The target, a UPF0033 domain-containing protein from Pseudomonadota: MSRSNARTERGRRWYVGDRLHVDVRGLPCPEPLVAVLRLIDGGEAGDGLTALVSQEPLLLYPELDARGWRHRMVTPAADMPLRDGEVLLEIQRGPA

The starting antibody Fv: VH: QVQLVQSGAEVKKPGSSVKVSCKASGYTFTREPISWVRQAPGQGLEWMGRIYPHSGNANYAQKFQGRVTITADKSTSTAYMELSSLRSEDTAVYYCARLRFSREDRSKSIYWGQGTTVTVSS VL: QSVLTQPPSASGTPGQRVTISCSGSSSYSEYSDINWYQQLPGTAPKLLIYDDDERPRGVPDRFSGSKSGTSASLAISGLQSEDEADYYCAAYDYLLRIEVFGGGIKLTVL

Predicted structure:
Amino acid sequence: MSRSNARTERGRRWYVGDRLHVDVRGLPCPEPLVAVLRLIDGGEAGDGLTALVSQEPLLLYPELDARGWRHRMVTPAADMPLRDGEVLLEIQRGPA
Amino acid sequence: QVQLVQSGAEVKKPGSSVKVSCKASGYTFTREPISWVRQAPGQGLEWMGRIYPHSGNANYAQKFQGRVTITADKSTSTAYMELSSLRSEDTAVYYCARLRFSREDRSKSIYWGQGTTVTVSS
Amino acid sequence: QSVLTQPPSASGTPGQRVTISCSGSSSYSEYSDINWYQQLPGTAPKLLIYDDDERPRGVPDRFSGSKSGTSASLAISGLQSEDEADYYCAAYDYLLRIEVFGGGIKLTVL
Repeated sequence: MSRSNARTERGRRWYVGDRLHVDVRGLPCPEPLVAVLRLIDGGEAGDGLTALVSQEPLLLYPELDARGWRHRMVTPAADMPLRDGEVLLEIQRGPA
Repeated sequence: QVQLVQSGAEVKKPGSSVKVSCKASGYTFTREPISWVRQAPGQGLEWMGRIYPHSGNANYAQKFQGRVTITADKSTSTAYMELSSLRSEDTAVYYCARLRFSREDRSKSIYWGQGTTVTVSS
Repeated sequence: QSVLTQPPSASGTPGQRVTISCSGSSSYSEYSDINWYQQLPGTAPKLLIYDDDERPRGVPDRFSGSKSGTSASLAISGLQSEDEADYYCAAYDYLLRIEVFGGGIKLTVL
């Protein structure tokens, strides 16, 4: 079994049920953007993913729009507190 | 089964335009981008641009900016590439391709059209 | 500007191992993983390697890929006459939003 899913992956990733989660906090620009888009473009995100980012990723939003994907910021579970400025983002494939 | 089927070969004069079609089937057309890649005789592969059919957003290689227009018709699942102000060096085989994987395609496959030969001569 | 550079040609004899290179002109931090394509004369390219080192179903394990620093490599062990083809590396540049192909390597089997 390769660590292919994790070939020096920028950030950490895991699943909750079938939903992919990725933590890209602390990565230098442009790596958070690239990490999220690679998961979408590579098909690994399926119909959606949840991303934990150091700050609201405004440059990501036009890229999602171009691909027909939507996003929203969400409140994390009580056992996953965010630091100041950090965002938990749900990213979903839009309607066909 | 995913297929990309292109329009037939064309012979064009310098200064004219050509529009090549690429009909997609076997997957959700609006959810995956389509790229156009050309190959002149004896030369390498040259990416021209890509469209996201859902939004109509297209990006082009700098070399072709201003001469190429890539569009998509969602109702017919067909992408188009139009290249204007043709010159003899535009003689090439033009491919459409799906160069990104999709969750719908569990086999992680890349798909190329059969190619369209465009010959530019006086 | 993003460039993937390949030598123009390579050669080997049947049974040998050959390595085909691909070098980036910049850091790979903005790039997708590297794909490798084989192109036989008169045909569309065929995917040999994706994500730097993964083989699609149906590609023999004598084809392998690797990437280190700004350099990527395709290795072909047990070289066969049918491996005579053009080989391209490719990646997507997420900052420039373009697909980048190497110039291609013509592999001759002697």

The site centred on target helices bearing Val34, Leu37, Arg38 and Asp41, and Glu63, Ala66 and Arg67, flanked by loops and the strand residue Arg93. Antibody residues are labelled heavy or light, and unlabelled residues belong to the target. Numbering is sequential along each chain. All structures and binding outcomes here were computed, not measured.

## Trial 1: heavy 52 and 101

Heavy Tyr52→Val/Phe101→Arg lowered predicted affinity relative to the starting design, the first incumbent. The tyrosine had rested against Ala66 and Arg67 and hydrogen-bonded to the latter, whereas valine hardly reached either. The arginine replaced packing against Gly42 with a backbone bond to Gly43, and the antibody shifted.

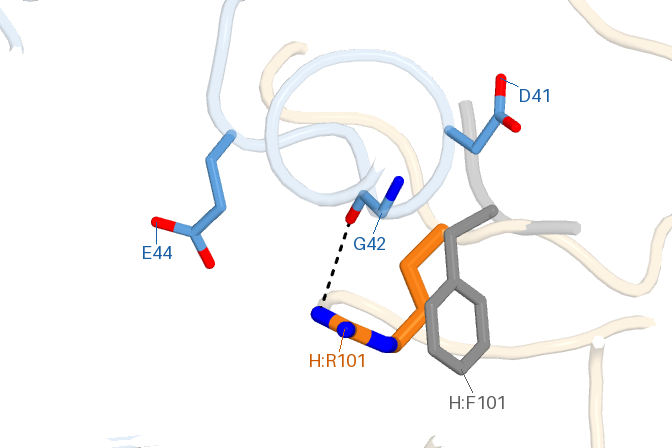
Heavy Phe101→Arg near Asp41, Gly42 and Glu44, with the old side chain gray, the new one orange and target residues blue. Each close-up shows one of several predicted models, with close polar atoms joined by dashes; a bond that most other predictions lack is treated as absent in the text.

## Trial 2: light 30 and 94

Predicted binding was far weaker with light Glu30→Leu/Tyr94→Asp, and no reliable complex emerged. The glutamate had only grazed Val34, but the tyrosine had covered Val34, Leu37 and Arg38 and hydrogen-bonded to Asp41. A short acid probably suited neither that hydrophobic surface nor Asp41.

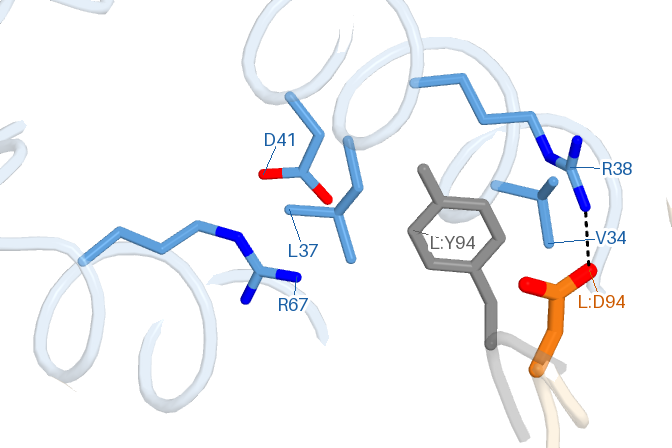
Light Tyr94→Asp with target Val34, Leu37, Arg38 and Asp41.

## Trial 3: heavy 52, light 94 and 97

Heavy Tyr52→Trp/light Tyr94→Gln/light Arg97→Lys was predicted to be severely damaging. Tryptophan still lay against Ala66 and Arg67, and lysine kept the Glu63 salt bridge. However, the pose moved, heavy 52 lost its Arg67 hydrogen bond, and glutamine no longer covered Arg38. Either loss may have contributed.

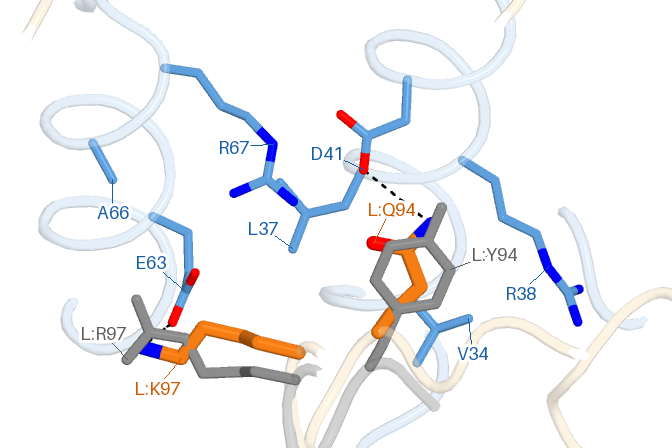
Light Tyr94→Gln/Arg97→Lys with target Val34, Leu37, Arg38, Asp41 and Glu63.

## Trial 4: light 97

Light Arg97→Asn improved predicted binding and gave a new incumbent. The Glu63 salt bridge disappeared, while asparagine nestled against Arg67 and hydrogen-bonded to it. In the adjusted pose, heavy Arg31 paired with Asp47, although heavy Tyr52 lost its Arg67 hydrogen bond. A small neutral amide may have been a better neighbour for Arg67 than another long cation.

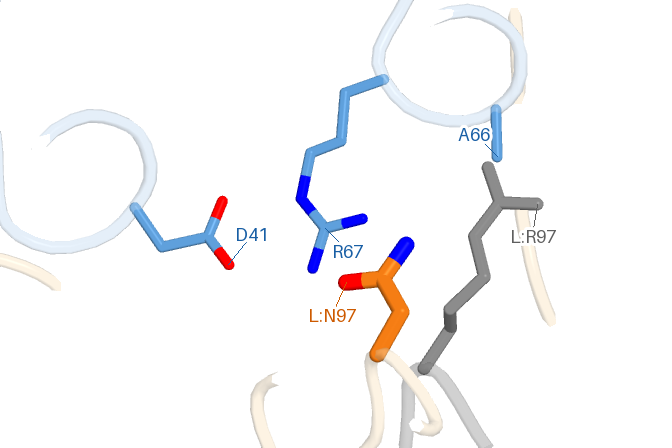
Light Arg97→Asn near target Asp41, Ala66 and Arg67, with the old binder overlaid on the new pose.

## Trial 5: heavy 52

Heavy Tyr52→Lys sharply reduced predicted binding. The variant could not be placed with confidence. The ring had lain against Arg67, so lysine plausibly exchanged favourable aromatic packing for charge repulsion.

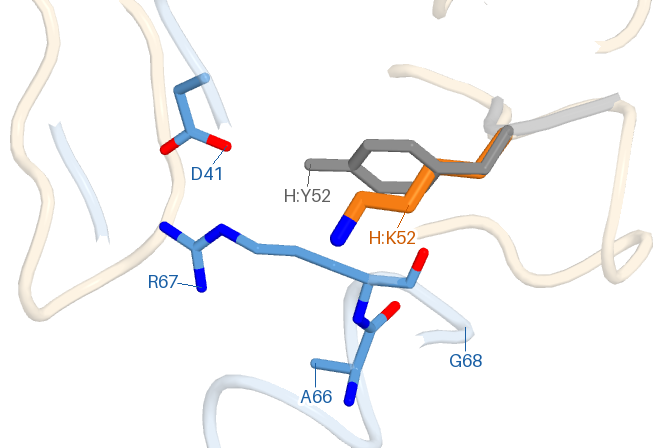
Heavy Tyr52→Lys overlaid on the earlier pose, near target Asp41, Ala66 and Arg67.

## Trial 6: heavy 52, 54 and 103

With heavy Tyr52→Gln/His54→Lys/Arg103→Tyr, predicted affinity was much lower and the binding mode uncertain. The changes removed the ring beside Arg67, the histidine bonded to the Gly68 backbone, and the arginine that paired with Asp18 and lay along Glu44 and Gly46. Their individual costs could not be separated.

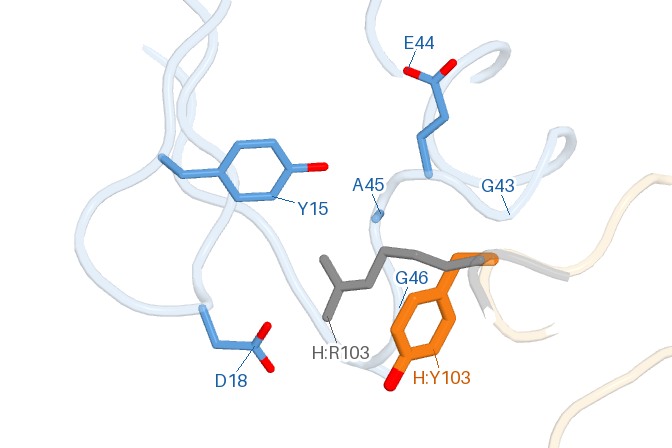
Heavy Arg103→Tyr overlaid on the earlier pose, near target Tyr15, Asp18 and Glu44.

## Trial 7: heavy 54 and light 97

Heavy His54→Lys/light Asn97→Glu was predicted to be strongly deleterious. As the antibody shifted, lysine reached Ala96 in place of Gly68, Arg93 and Gly94. Glutamate formed a salt bridge with Arg67 but also approached Glu63, whose like charge may have offset that gain.

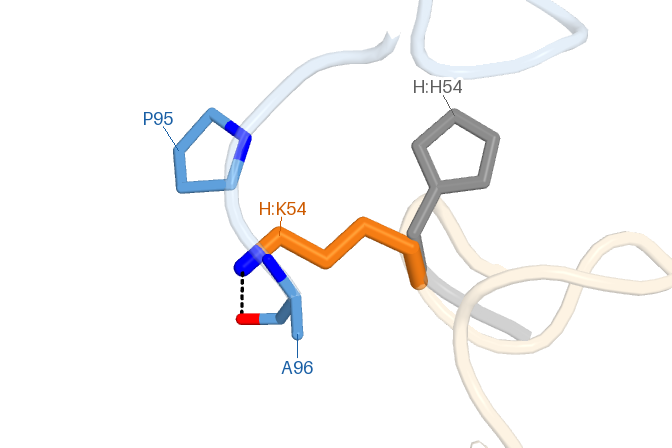
Heavy His54→Lys near target Pro95 and Ala96, with the old binder overlaid on the new pose.

## Trial 8: heavy 100

Heavy Arg100→Thr weakened predicted binding. Threonine sat against Asp41, which arginine had only brushed, so the local contact did not explain the result. The cost may have come from an accompanying shift that drew heavy His54 away from Gly68, Arg93 and Gly94.

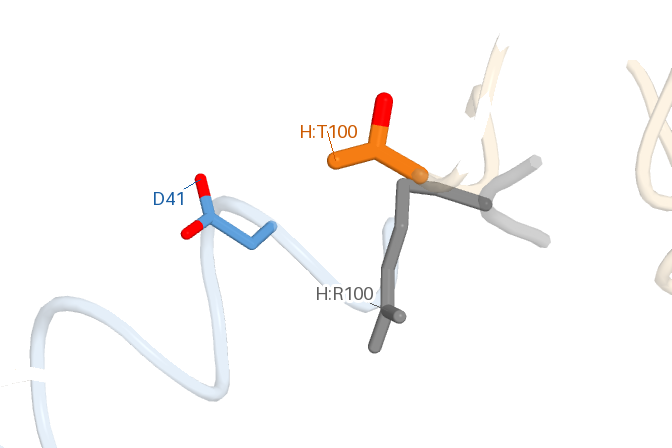
Heavy Arg100→Thr beside target Asp41.

## Trial 9: light 33 and 95

Predicted affinity fell steeply with light Asp33→Tyr/Leu95→Arg, leaving no dependable pose. The aspartate had formed salt bridges with Arg7 and Arg38, and the leucine had covered Pro30 and Val34. Losing the charge pairing and putting a charge on a nonpolar patch were both plausible causes.

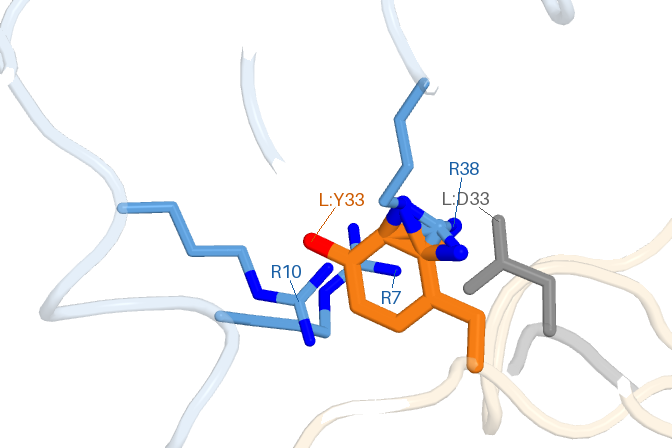
Light Asp33→Tyr with target Arg7, Arg10 and Arg38.

## Trial 10: heavy 31 and light 95

Heavy Arg31→Gly/light Leu95→Asn was predicted to be highly damaging, and the complex was poorly defined. Glycine could not reproduce the Asp47 salt bridge and may have loosened its loop. Polar asparagine was probably a poor substitute for leucine against Pro30 and Val34.

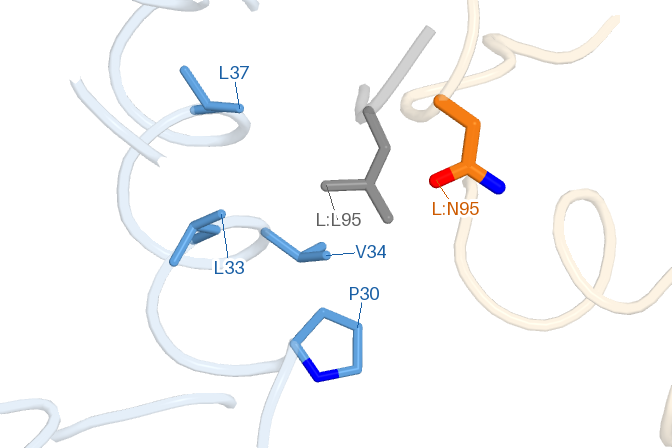
Light Leu95→Asn overlaid on the earlier pose, near target Pro30, Leu33, Val34 and Leu37.

## Trial 11: light 53

Light Asp53→Leu was predicted to be neutral, so the incumbent stayed. A hydrogen bond and packing at Ser4 gave way to packing at Ala6, suggesting that this edge of the interface had little chemical preference.

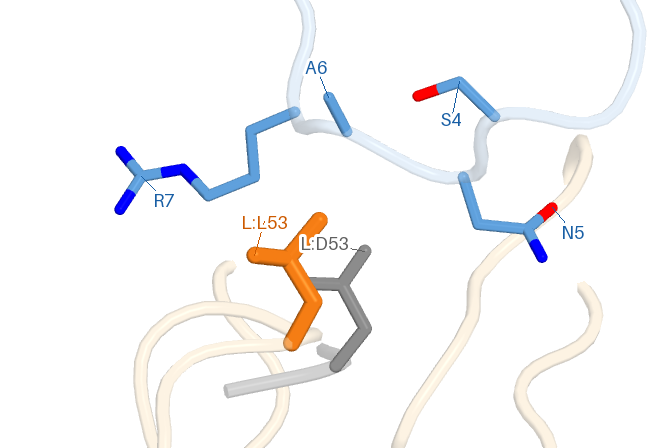
Light Asp53→Leu beside target Ser4, Asn5, Ala6 and Arg7.

## Trial 12: light 30

Light Glu30→Leu left predicted binding essentially unchanged and was not kept. Glutamate had skimmed Arg10, and leucine merely skimmed Glu31. This pointed to light Tyr94→Asp as the likely problem in trial 2, although the background differed.

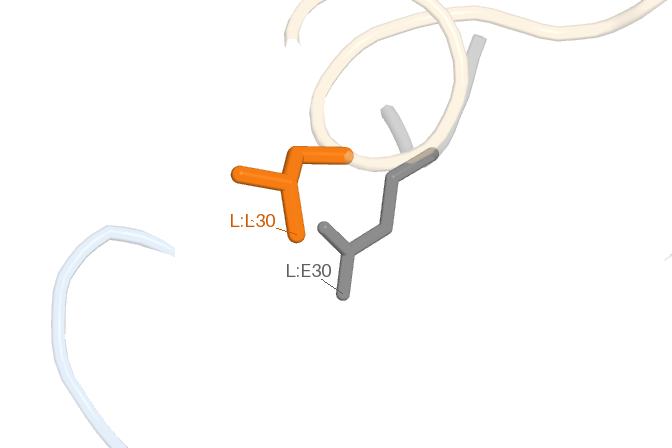
Light Glu30→Leu, with no target residue near enough to draw.

## Trial 13: heavy 54 and 99

Heavy His54→Asn/Leu99→Pro was predicted to be beneficial, and both changes joined the incumbent. Asparagine retained the Gly68 backbone bond without histidine's packing, while proline lightly touched Asp41 and Gly42, where leucine had made no lasting contact. In the shifted pose, heavy Tyr52 bonded to Asp41 and heavy Ser55 to the Ala66 backbone. Proline may have helped shape CDR-H3, but neither change was tested alone.

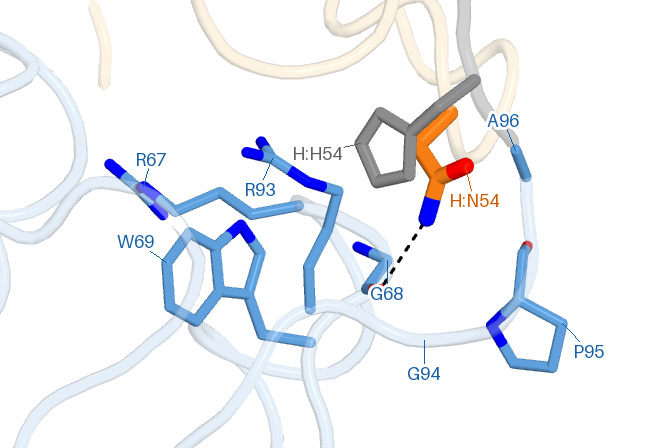
Heavy His54→Asn with target Gly68, Arg93 and Gly94.

## Trial 14: heavy 99, light 33 and 95

Heavy Pro99→Asn/light Asp33→Trp/light Leu95→Phe made predicted binding far weaker. Asparagine gained a bond to the Asp41 backbone, but tryptophan replaced the Arg38 salt bridge with packing, and phenylalanine met Leu33 and Glu63 instead of Pro30 and Val34. The larger rings may have fitted poorly, or the loop may have needed proline's rigidity.

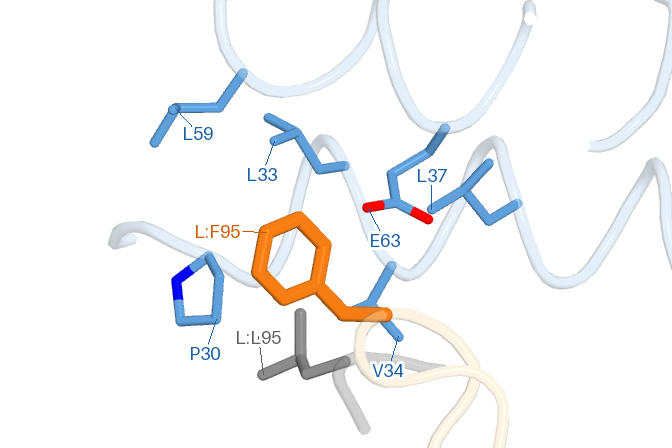
Light Leu95→Phe with target Pro30, Leu33, Val34 and Glu63.

## Trial 15: heavy 31, light 31 and 92

Predicted affinity was higher with heavy Arg31→Gln/light Tyr31→His/light Tyr92→Thr, which became the incumbent. Glutamine gave up the Asp47 salt bridge but kept its Arg93 contacts without bringing a like charge. Histidine stayed against Pro30 and added a hydrogen bond to Glu31. Together these may have outweighed the loss of light 92's Asp41 contacts and light Asn97's hydrogen bonds.

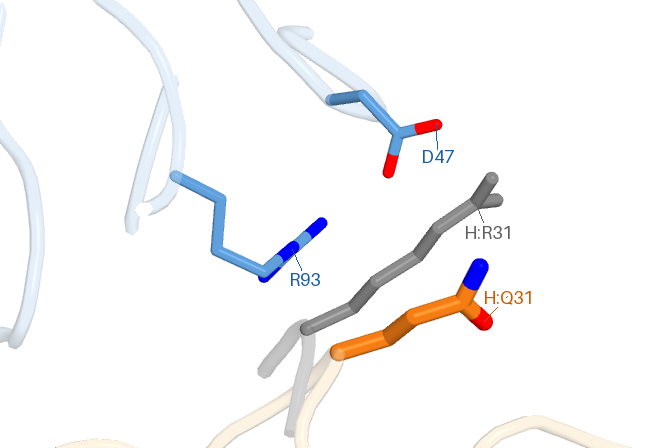
Heavy Arg31→Gln with target Asp47 and Arg93.

## Trial 16: heavy 54 and light 33

Heavy Asn54→His/light Asp33→Ile was predicted to be tolerated but did not displace the incumbent. Histidine preserved the backbone bonds to Gly68 and Gly94 and added packing. Isoleucine traded salt bridges with Arg10 and Arg38 for packing against them and Val34. The added surface contact may have balanced the lost charge pairing.

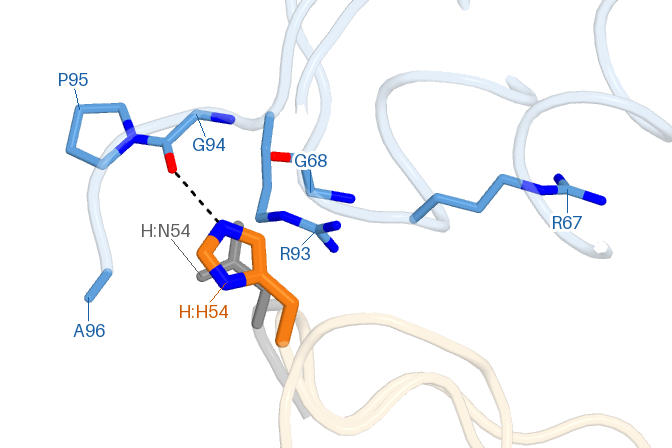
Heavy Asn54→His with target Gly68, Arg93, Gly94 and Ala96.

## Trial 17: heavy 101 and light 94

Heavy Phe101→His/light Tyr94→Glu greatly reduced predicted binding and yielded no trustworthy pose. Phenylalanine had lain on Gly43 and Glu44, and tyrosine across Leu37, Arg38 and Asp41. An acid beside Asp41 was again suspect, although the histidine may have shared responsibility.

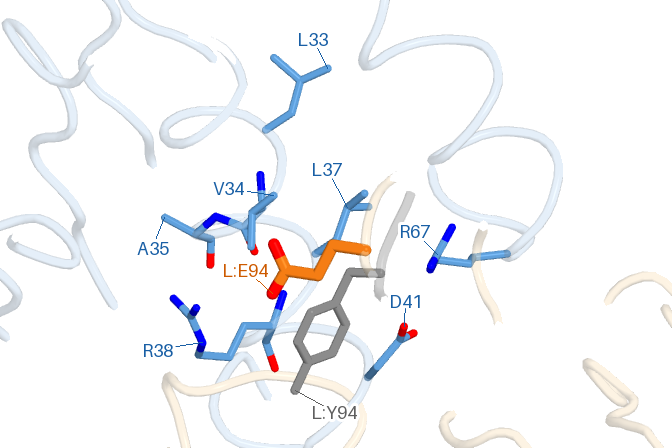
Light Tyr94→Glu overlaid on the earlier pose, near target Leu37, Arg38, Asp41 and Arg67.

## Trial 18: heavy 52, light 51 and 53

For heavy Tyr52→Lys/light Asp51→Gln/light Asp53→Tyr, predicted affinity was far lower. Glutamine gained packing against Arg38, and the new tyrosine engaged Arg10. Lysine, however, lost the hydrogen bonds to Asp41 and Arg67 and set a positive charge beside the latter. Given trial 5, it was the likeliest cause.

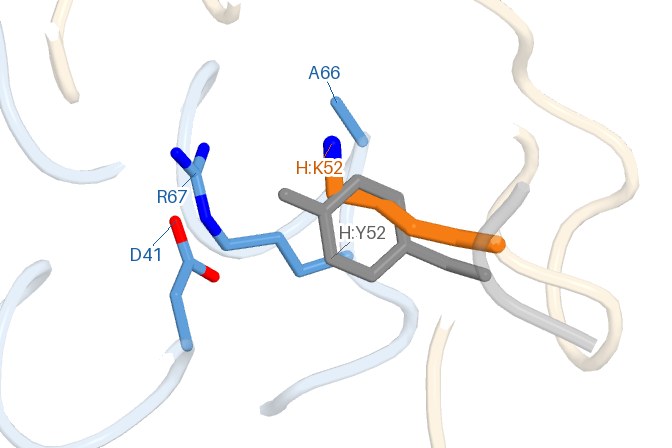
Heavy Tyr52→Lys with target Asp41, Ala66 and Arg67.

## The resulting design

The best design came from trial 15. It carried heavy Arg31→Gln/His54→Asn/Leu99→Pro and light Tyr31→His/Tyr92→Thr/Arg97→Asn, with a confidently modelled interface and far stronger predicted binding than the start.

Its sequence: VH: QVQLVQSGAEVKKPGSSVKVSCKASGYTFTQEPISWVRQAPGQGLEWMGRIYPNSGNANYAQKFQGRVTITADKSTSTAYMELSSLRSEDTAVYYCARPRFSREDRSKSIYWGQGTTVTVSS VL: QSVLTQPPSASGTPGQRVTISCSGSSSYSEHSDINWYQQLPGTAPKLLIYDDDERPRGVPDRFSGSKSGTSASLAISGLQSEDEADYYCAATDYLLNIEVFGGGIKLTVL

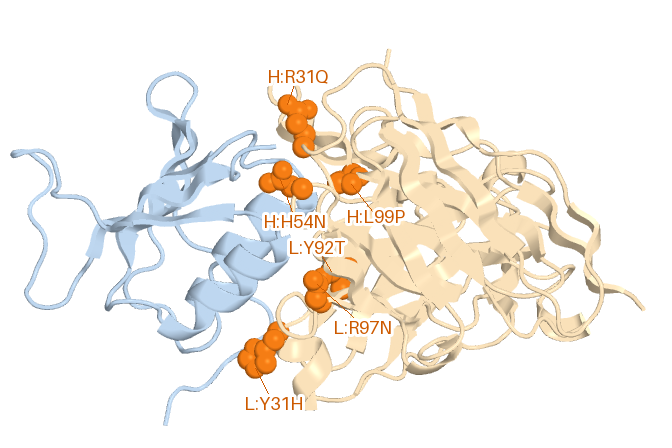
The whole final complex, with the target pale blue, the antibody pale orange and side chains that differ from the start as orange spheres.

The predictions favoured a core of heavy Tyr52 against Asp41 and Arg67, light Tyr94 across Leu37, Arg38 and Asp41, and aliphatic light Leu95 on Pro30, Leu33 and Val34. Every variant that replaced one of these had weaker predicted binding, although only heavy Tyr52 was changed alone.

Around that core, they favoured neutral amides at light 97 and heavy 31, asparagine or histidine at heavy 54 to bond with the target backbone, and histidine at light 31 facing Glu31. The preferred CDR-H3 held heavy Pro99, Arg100, Phe101 and Arg103, the last paired with Asp18. Light 33 accepted aspartate or, alongside heavy His54, isoleucine, while light 30 and 53 tolerated leucine. Several of these preferences rested on combined changes.

The predictions argued most directly against lysine at heavy 52 and threonine at heavy 100. Combined changes also cautioned against acids or glutamine at light 94, polar or bulky residues at light 95, lysine at heavy 54, glutamate at light 97 and large aromatics at light 33.